The starting design was a 67-residue helical minibinder aimed at the Caenorhabditis homolog of Integrin Cytoplasmic domain-Associated Protein. Every structure and binding effect described here was computed, not measured.

Target: MTDPKISALYVAVQEINSLIQNGTSCSRSLEEKIVEHLENSQLLGKLPKNNGDSHEEVYMEVTKHGLRISSRRTRLVKLRIPLIELILLTTYADGFGRTNIVFVEKSTTTRYQLHLLQATDDASSNILCNLVKNAFIEAEEASALIEVIEPPSPSIA

Starting binder: SMSRAQQELPEAQLRYLIRLLIQAAREAGESRGEIAEILEELGRLEIEEAIEIARRRIEEFRRRARR

Computed backbone of the complex, before any changes:
């Protein structure tokens, strides 16, 4: 079984200096805050809209080493993101029948890159989420073979 | 609305990071009790916060171990 390539349009990238994280009292998830930020930025003209004529077509791939983005036209790798540096990946509906993909990478100790792409269809975005989830599962299992310590549940209310 | 895979992704990510954190902390000389305290702290956080803190702690321990 070969790993699928997910076709997408590379809409925008934005450097951000902090992730908004409010302690246990936050009423919205980080994902929800990022989506709101992106939607507002596009509405206000601060980021390109999805339907721009010149957005680069890319392939997204998930390997055991992380996320790889390559140009569809040139086949050159644009971006390689190790799993440890992939802070967040999520998807959301754009309101026009397409699905946006957003991920955050750590670029330096204090800076993050927020990447906005649009999938060609909803099935592709779900496949991508499964591939990334499975990459984390497999990486965790490989590490667990060294020694087993049960982690605490992160969802304790 | 989110797919099942999208909803499950952060939990898978956190489990991966916790394994790396335990490994990095041991290599930096932390005891089992000290590691348990860190994991308890992470367990009190929202999942996205726990992910970020775990990643930062991994970097700190890896940096310390390289000295």
């Amino acid at each position: 079984m070969t790993d699928p390539k997910i076709s997408a349009l590379y809409v925008a990238v934005q450097e951000i200096n902090s992730l908004i994280q409010n302690g246990t009292s936050c009423s919205r998830s980080l994902e929800e805050k990022i989506v709101e930020h992106l939607e507002n930025s596009q509405l206000l003209g601060k980021l390109p809209k999805n339907n721009g004529d010149s957005h680069e077509e890319v392939y997204m791939e998930v390997t055991k080493h992380g996320l790889r983005i390559s140009s569809r036209r040139t086949r050159l790798v644009k971006l390689r993101i190790p799993l440890i540096e992939l802070i967040l990946l999520t998807t959301y509906a754009d309101g026009f029948g397409r699905t946006n993909i957003v991920f955050v990478e750590k670029s330096t100790t204090t800076r993050y890159q927020l990447h906005l792409l649009q999938a060609t269809d909803d099935a592709s975005s779900n496949i991508l989420c499964n591939l990334v989830k499975n990459a984390f599962i497999e990486a965790e299992e490989a590490s667990a073979l060294i020694e087993v310590i049960e982690p605490p549940s992160p969802s304790i209310a | 609305s989110m797919s099942r895979a999208q909803q499950e992704l952060p939990e898978a990510q956190l489990r991966y990071l916790i394994r790396l954190l335990i490994q990095a902390a041991r290599e930096a000389g932390e005891s089992r009790g000290e590691i348990a305290e860190i994991l308890e702290e992470l367990g009190r956080l929202e999942i996205e916060e726990a992910i970020e803190i775990a990643r930062r702690r991994i970097e700190e321990f890896r940096r310390r171990a390289r000295r």

The binder's first helix made most of the contacts. Its Leu9 and Tyr16 flanked the target's Phe136, while its Gln6 and Gln13 hydrogen-bonded to the target stretch from Leu86 to Thr91. Binder Glu8, Arg19 and Arg26 formed salt bridges with target Lys133, Glu140 and Glu147, respectively. The third helix leaned on the target's Leu30, Ile87 and Lys106.

## Variant 1

The variant with Arg19Leu, Leu20Phe, Glu49Ile and Glu52Thr showed far poorer predicted binding than the start. It gave up Arg19's salt bridge and replaced Glu52, which had hydrogen-bonded to the target's Tyr112. No reliable pose emerged, so the cause remained uncertain.

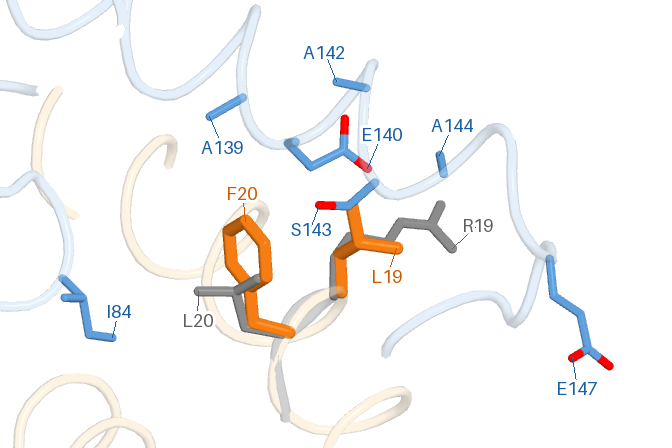
Arg19Leu and Leu20Phe overlaid on the earlier pose near target Ile84, Glu140 and Ser143, with old side chains gray, new ones orange and target residues blue. In every panel, a dashed line is a polar contact in that particular model; the text goes by what most predictions agree on, which may be fewer bonds.

## Variant 2

Our model suggested that Ala5Ser, Tyr16Asn and Gly43Lys greatly hindered recognition of the target. The binder could not be placed with confidence. Small, polar asparagine probably could not cover the target's Leu83, Phe136 and Ala139 as tyrosine had, though the other changes may have contributed.

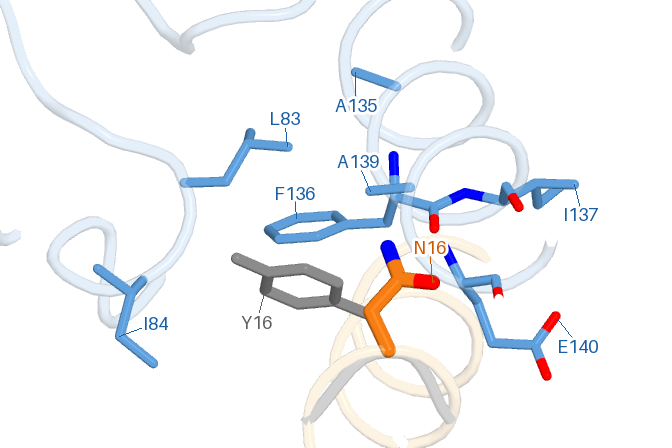
Tyr16Asn overlaid on the earlier pose, beside target Leu83, Phe136 and Ala139.

## Variant 3

With Tyr16Trp, Arg55Lys and Glu59Gly applied, contact with the target was expected to weaken sharply. The binder shifted: Trp16 rested on target Leu83 and hydrogen-bonded to its backbone, but left tyrosine's other partners behind. Lys55 paired with target Glu85, while Arg26 lost its bridge to target Glu147.

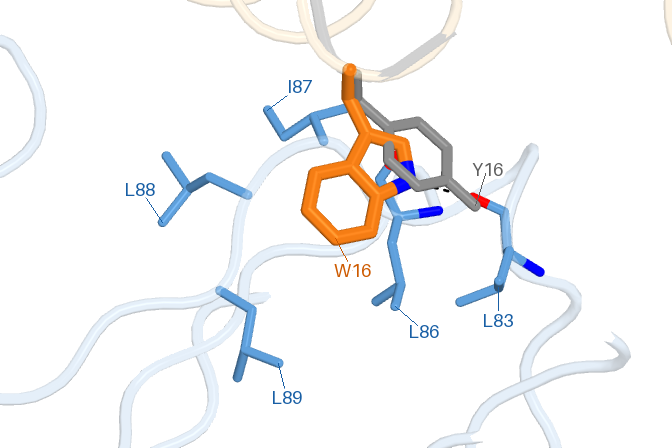
Tyr16Trp near target Leu83, Leu86 and Ile87, with the old binder overlaid on the new pose.

## Variant 4

The model's output for Gln6Ser, Ala12Trp, Arg26Lys and Arg55Tyr was severely impaired binding. Without a dependable pose, explanations were tentative. Serine may have been too short to keep Gln6's hydrogen bonds to target Thr90 and Thr91, and tryptophan too large for Ala12's place against target Lys133 and Ile137.

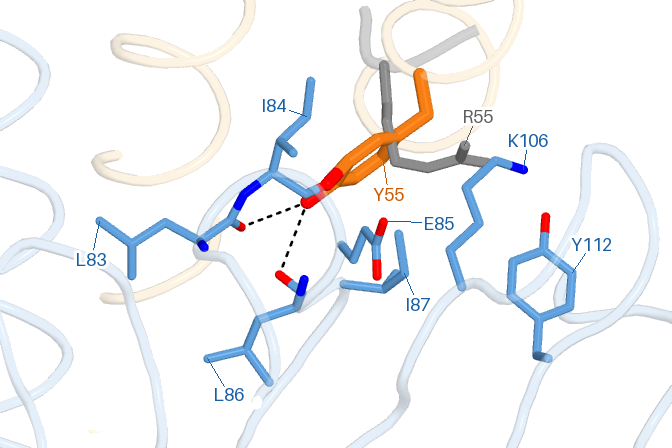
Arg55Tyr near target Ile87, Lys106 and Tyr112.

## Variant 5

The Ala5Leu, Tyr16Phe, Leu17Val and Ile18Thr variant showed poorer computed binding. Leu5 additionally reached target Lys133, Phe16 added target Ile84, and binder Arg15 paired with target Glu140. However, hydrogen bonds from binder Ser3 and Gln6 to target Asn126 and Thr90 disappeared, perhaps outweighing those gains.

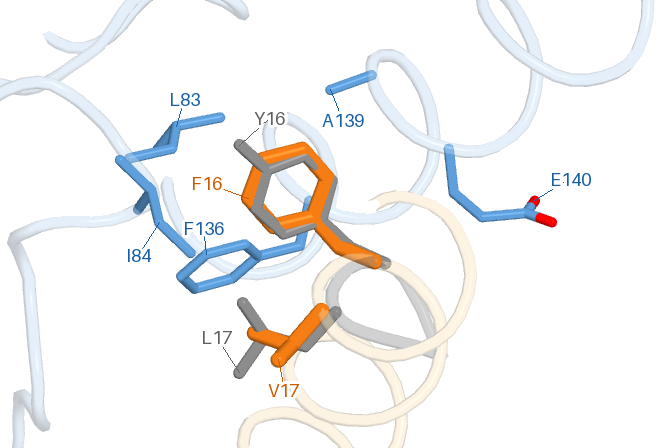
Tyr16Phe and Leu17Val beside target Leu83, Ile84 and Phe136.

## Variant 6

Our model suggested that Leu9Met, Arg19Met, Arg26Gly and Glu49Val hardly affected recognition. Met9 added a contact with target Leu89, and Met19 still lay against target Ser143 and Ala144. Both arginine salt bridges vanished, so they were either dispensable or offset by gains elsewhere. The starting design remained the current lead.

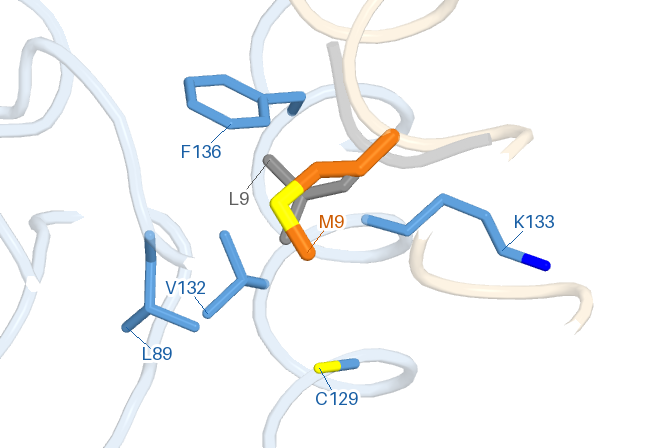
Leu9Met among target Leu89, Val132 and Phe136.

## Variant 7

With Gln23Arg, Glu48Met, Ile53Glu and Arg55His applied, contact with the target was predicted to strengthen. Binder Glu48 had sat near target Glu31, and binder Arg55 near target Lys106, so relieving these like-charge pairings plausibly helped.

In a shifted pose, Met48 nestled against the target's Leu30, Glu31 and Leu88. His55 hydrogen-bonded to the backbone of target Ile84, and Arg23 to target Ser143, while Glu53 made no lasting contact. All four changes were carried forward as the current lead.

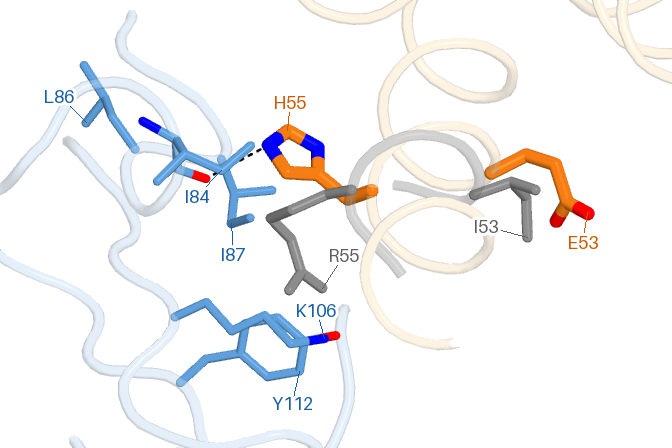
Arg55His and Ile53Glu, with target Ile84, Ile87 and Lys106.

## Variant 8

For Tyr16Trp, Arg19Ile, Ile51Phe and Arg62Phe, the model returned greatly impaired binding. No trustworthy pose emerged. Isoleucine could not keep Arg19's salt bridge to target Glu140, and the bulky rings may have crowded the target around Ile84 and Ile87.

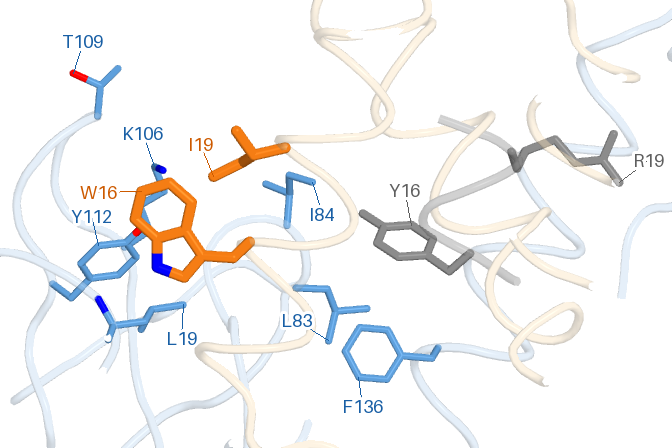
Tyr16Trp and Arg19Ile overlaid on the earlier pose, with target Leu83, Ile84 and Phe136.

## Variant 9

The Met2Leu, Tyr16Trp and Glu52Val variant showed better predicted binding. Trp16 kept all of tyrosine's partners and added target Ile84. Binder position 52 traded target Leu19 for Ile20 and shed a charge beside that nonpolar patch, while Leu2 found no stable partner.

This variant became the current lead. Tyr16Trp had also appeared in two much weaker predictions, so its value probably depended on the accompanying changes.

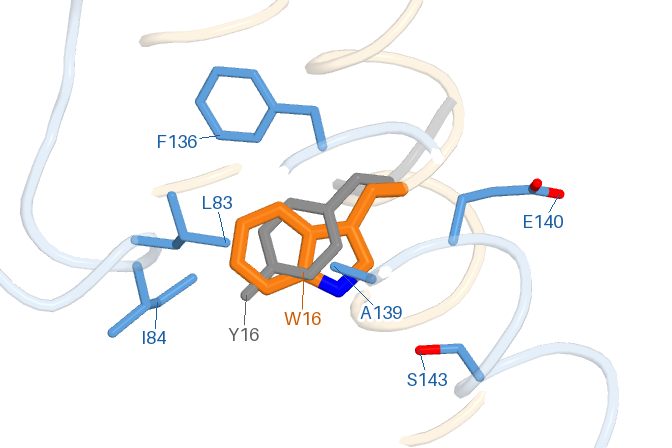
Tyr16Trp beside target Leu83, Ile84, Phe136 and Glu140.

## Variant 10

Our model suggested that Leu9Met alone left recognition about the same. Methionine kept leucine's contacts with target Cys129, Val132, Lys133 and Phe136 and also reached Leu89. Leucine apparently filled this pocket well enough, and it stayed.

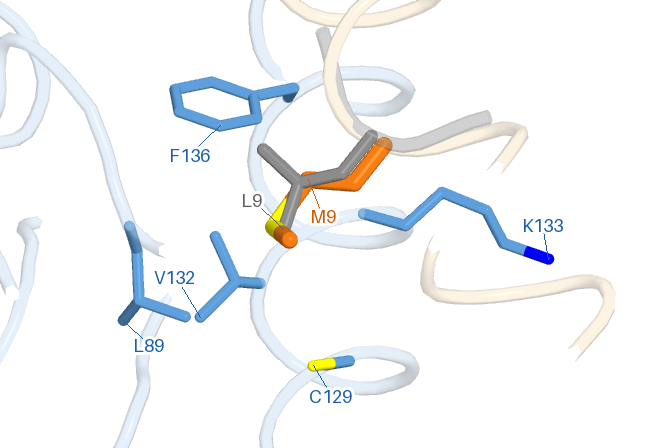
Leu9Met with target Leu89, Cys129 and Phe136.

## Variant 11

With Arg56Gln applied, contact with the target was expected to persist essentially unchanged. The arginine had no consistent partner, and glutamine only grazed target Tyr112, suggesting a peripheral position. The change was not kept.

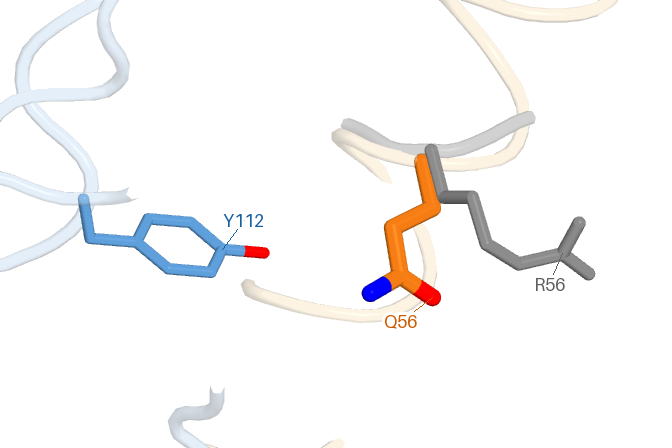
Arg56Gln near target Tyr112.

## Variant 12

The model's output for Pro10Leu was improved binding. Proline had made no lasting contact, and leucine merely brushed target Leu88 and Leu89, so the benefit may have been indirect. Proline lacks the backbone NH used in helical hydrogen bonds, and replacing it could have steadied the first helix.

Binder Gln6 regained its hydrogen bond to target Thr90, Met48 reached that same threonine, and Leu2 met target Glu31, although binder Ser3 and Ala5 lost contacts. Pro10Leu joined the current lead.

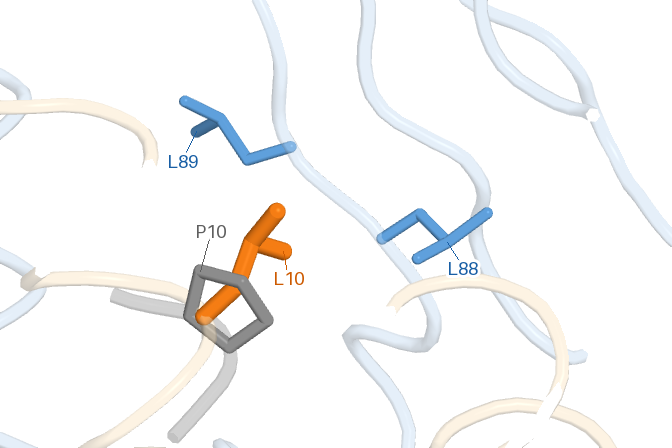
Pro10Leu beside target Leu88 and Leu89.

## Variant 13

The Gln13Asn, Leu20Val, Arg23Tyr and His55Met variant showed far poorer modelled binding. Asn13 preserved glutamine's bonds to the target backbone, but Tyr23 lost the salt bridge that Arg23 had by then formed with target Glu147. Met55 moved from target Ile84 toward Glu85 and Lys106, and binder Met48 and Val52 lost packing, hinting at a less settled third helix.

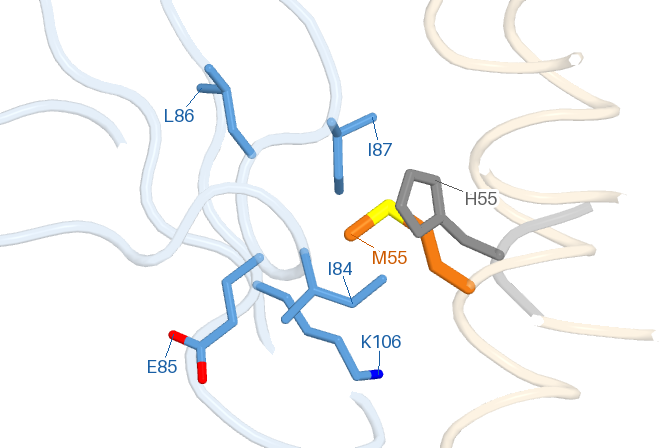
His55Met near target Ile84, Glu85, Ile87 and Lys106.

## Variant 14

Our model suggested that Leu9Met, now alongside binder Leu10, made little difference to recognition. Methionine again reached target Leu89, and binder Arg15 gained a salt bridge to target Glu140. The extra contacts brought no clear benefit, and the current lead stood.

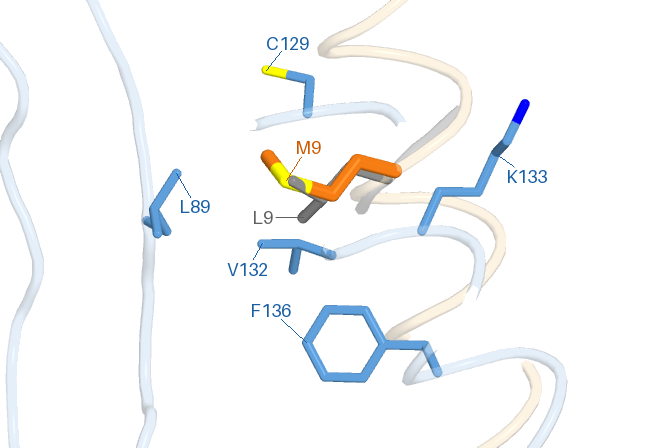
Leu9Met amid target Leu89, Val132 and Lys133.

## Variant 15

With Ala5Leu, Leu9Phe, Ala12Leu and Arg63Lys applied, contact with the target was predicted to weaken drastically. The binder's placement became uncertain. Three of the changes enlarged side chains facing the target helix around Cys129 and Lys133, so overcrowding was a plausible cause.

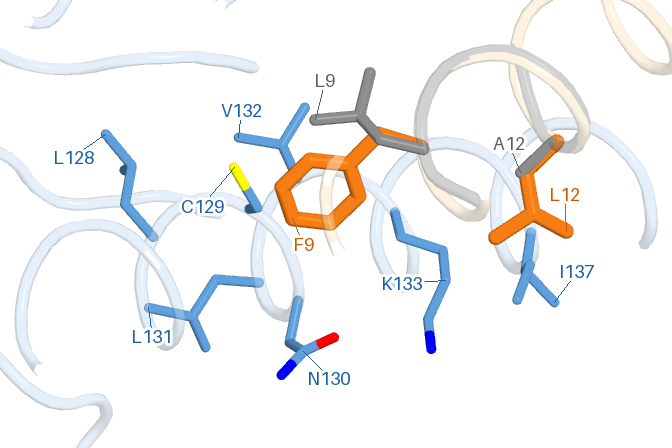
Leu9Phe and Ala12Leu overlaid on the earlier pose, near target Cys129, Val132 and Lys133.

## Variant 16

For Leu9Arg, Leu17Ala and Glu59Pro, the model returned heavily impaired binding. Arg9 bonded to the target's Glu31 and Leu89 backbone but abandoned its Cys129 and Val132. Ala17 lost a light touch on target Ile84. Pro59 removed a salt bridge to target Lys106 and may also have disturbed the third helix.

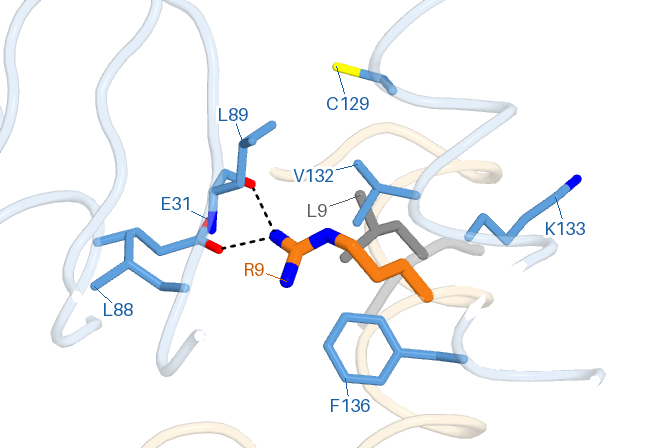
Leu9Arg with target Glu31, Leu89, Val132 and Phe136.

## Variant 17

The Ala5Leu, Glu8Trp and Glu46Tyr variant showed much poorer predicted binding. It removed Glu8's salt bridge to target Lys133 and put a ring where Glu46 had met target Ser29. With no credible pose, the effects of lost charge and added bulk could not be separated.

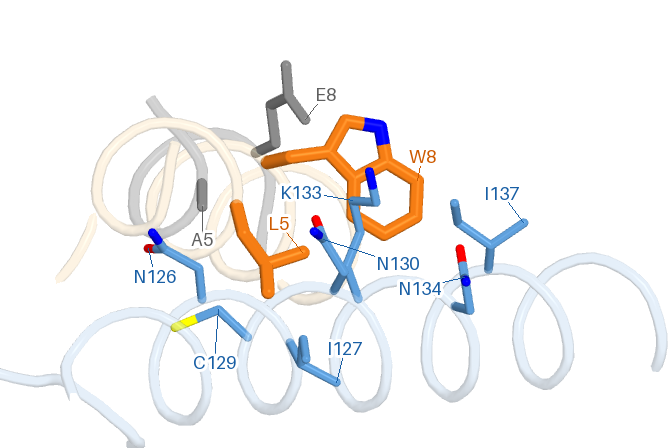
Glu8Trp and Ala5Leu overlaid on the earlier pose, near target Cys129, Asn130 and Lys133.

## What the predictions favor

The best design was variant 12, predicted to bind far better than the start, with a confidently modelled interface. It carried Met2Leu, Pro10Leu, Tyr16Trp, Gln23Arg, Glu48Met, Glu52Val, Ile53Glu and Arg55His.

Final binder: SLSRAQQELLEAQLRWLIRLLIRAAREAGESRGEIAEILEELGRLEIMEAIVEAHRRIEEFRRRARR

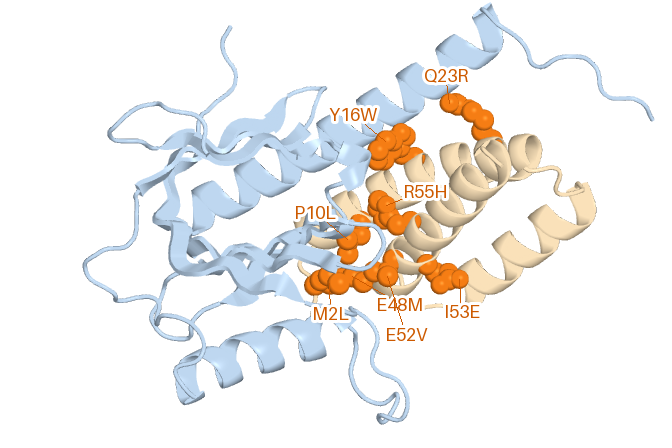
The final complex, with the target pale blue, the binder pale orange and side chains that differ from the start as orange spheres.

On the binder's first helix, the predictions favored two hydrophobic anchors around target Phe136: leucine or methionine at position 9 and a large aromatic at 16. Leucine was preferred to proline at 10, the only gain traceable to a single change. Polar contacts framed these anchors, with binder Gln6 and Gln13 bonding to the target backbone, Glu8 pairing with target Lys133, and arginines at 19 and 23 facing the target's acidic Glu140 and Glu147 patch.

On the third helix, the favored combination placed nonpolar side chains at 48 and 52 around target Leu88, histidine at 55 against target Ile84 and Ile87, and glutamate at 59 opposite target Lys106.

The warnings came mostly from combined changes and were therefore less certain. The predictions argued against like charges facing across the interface, prolines within the binding helices, a charge at binder position 9, a small polar residue at 16, and piling bulk onto positions 5, 8, 9 and 12.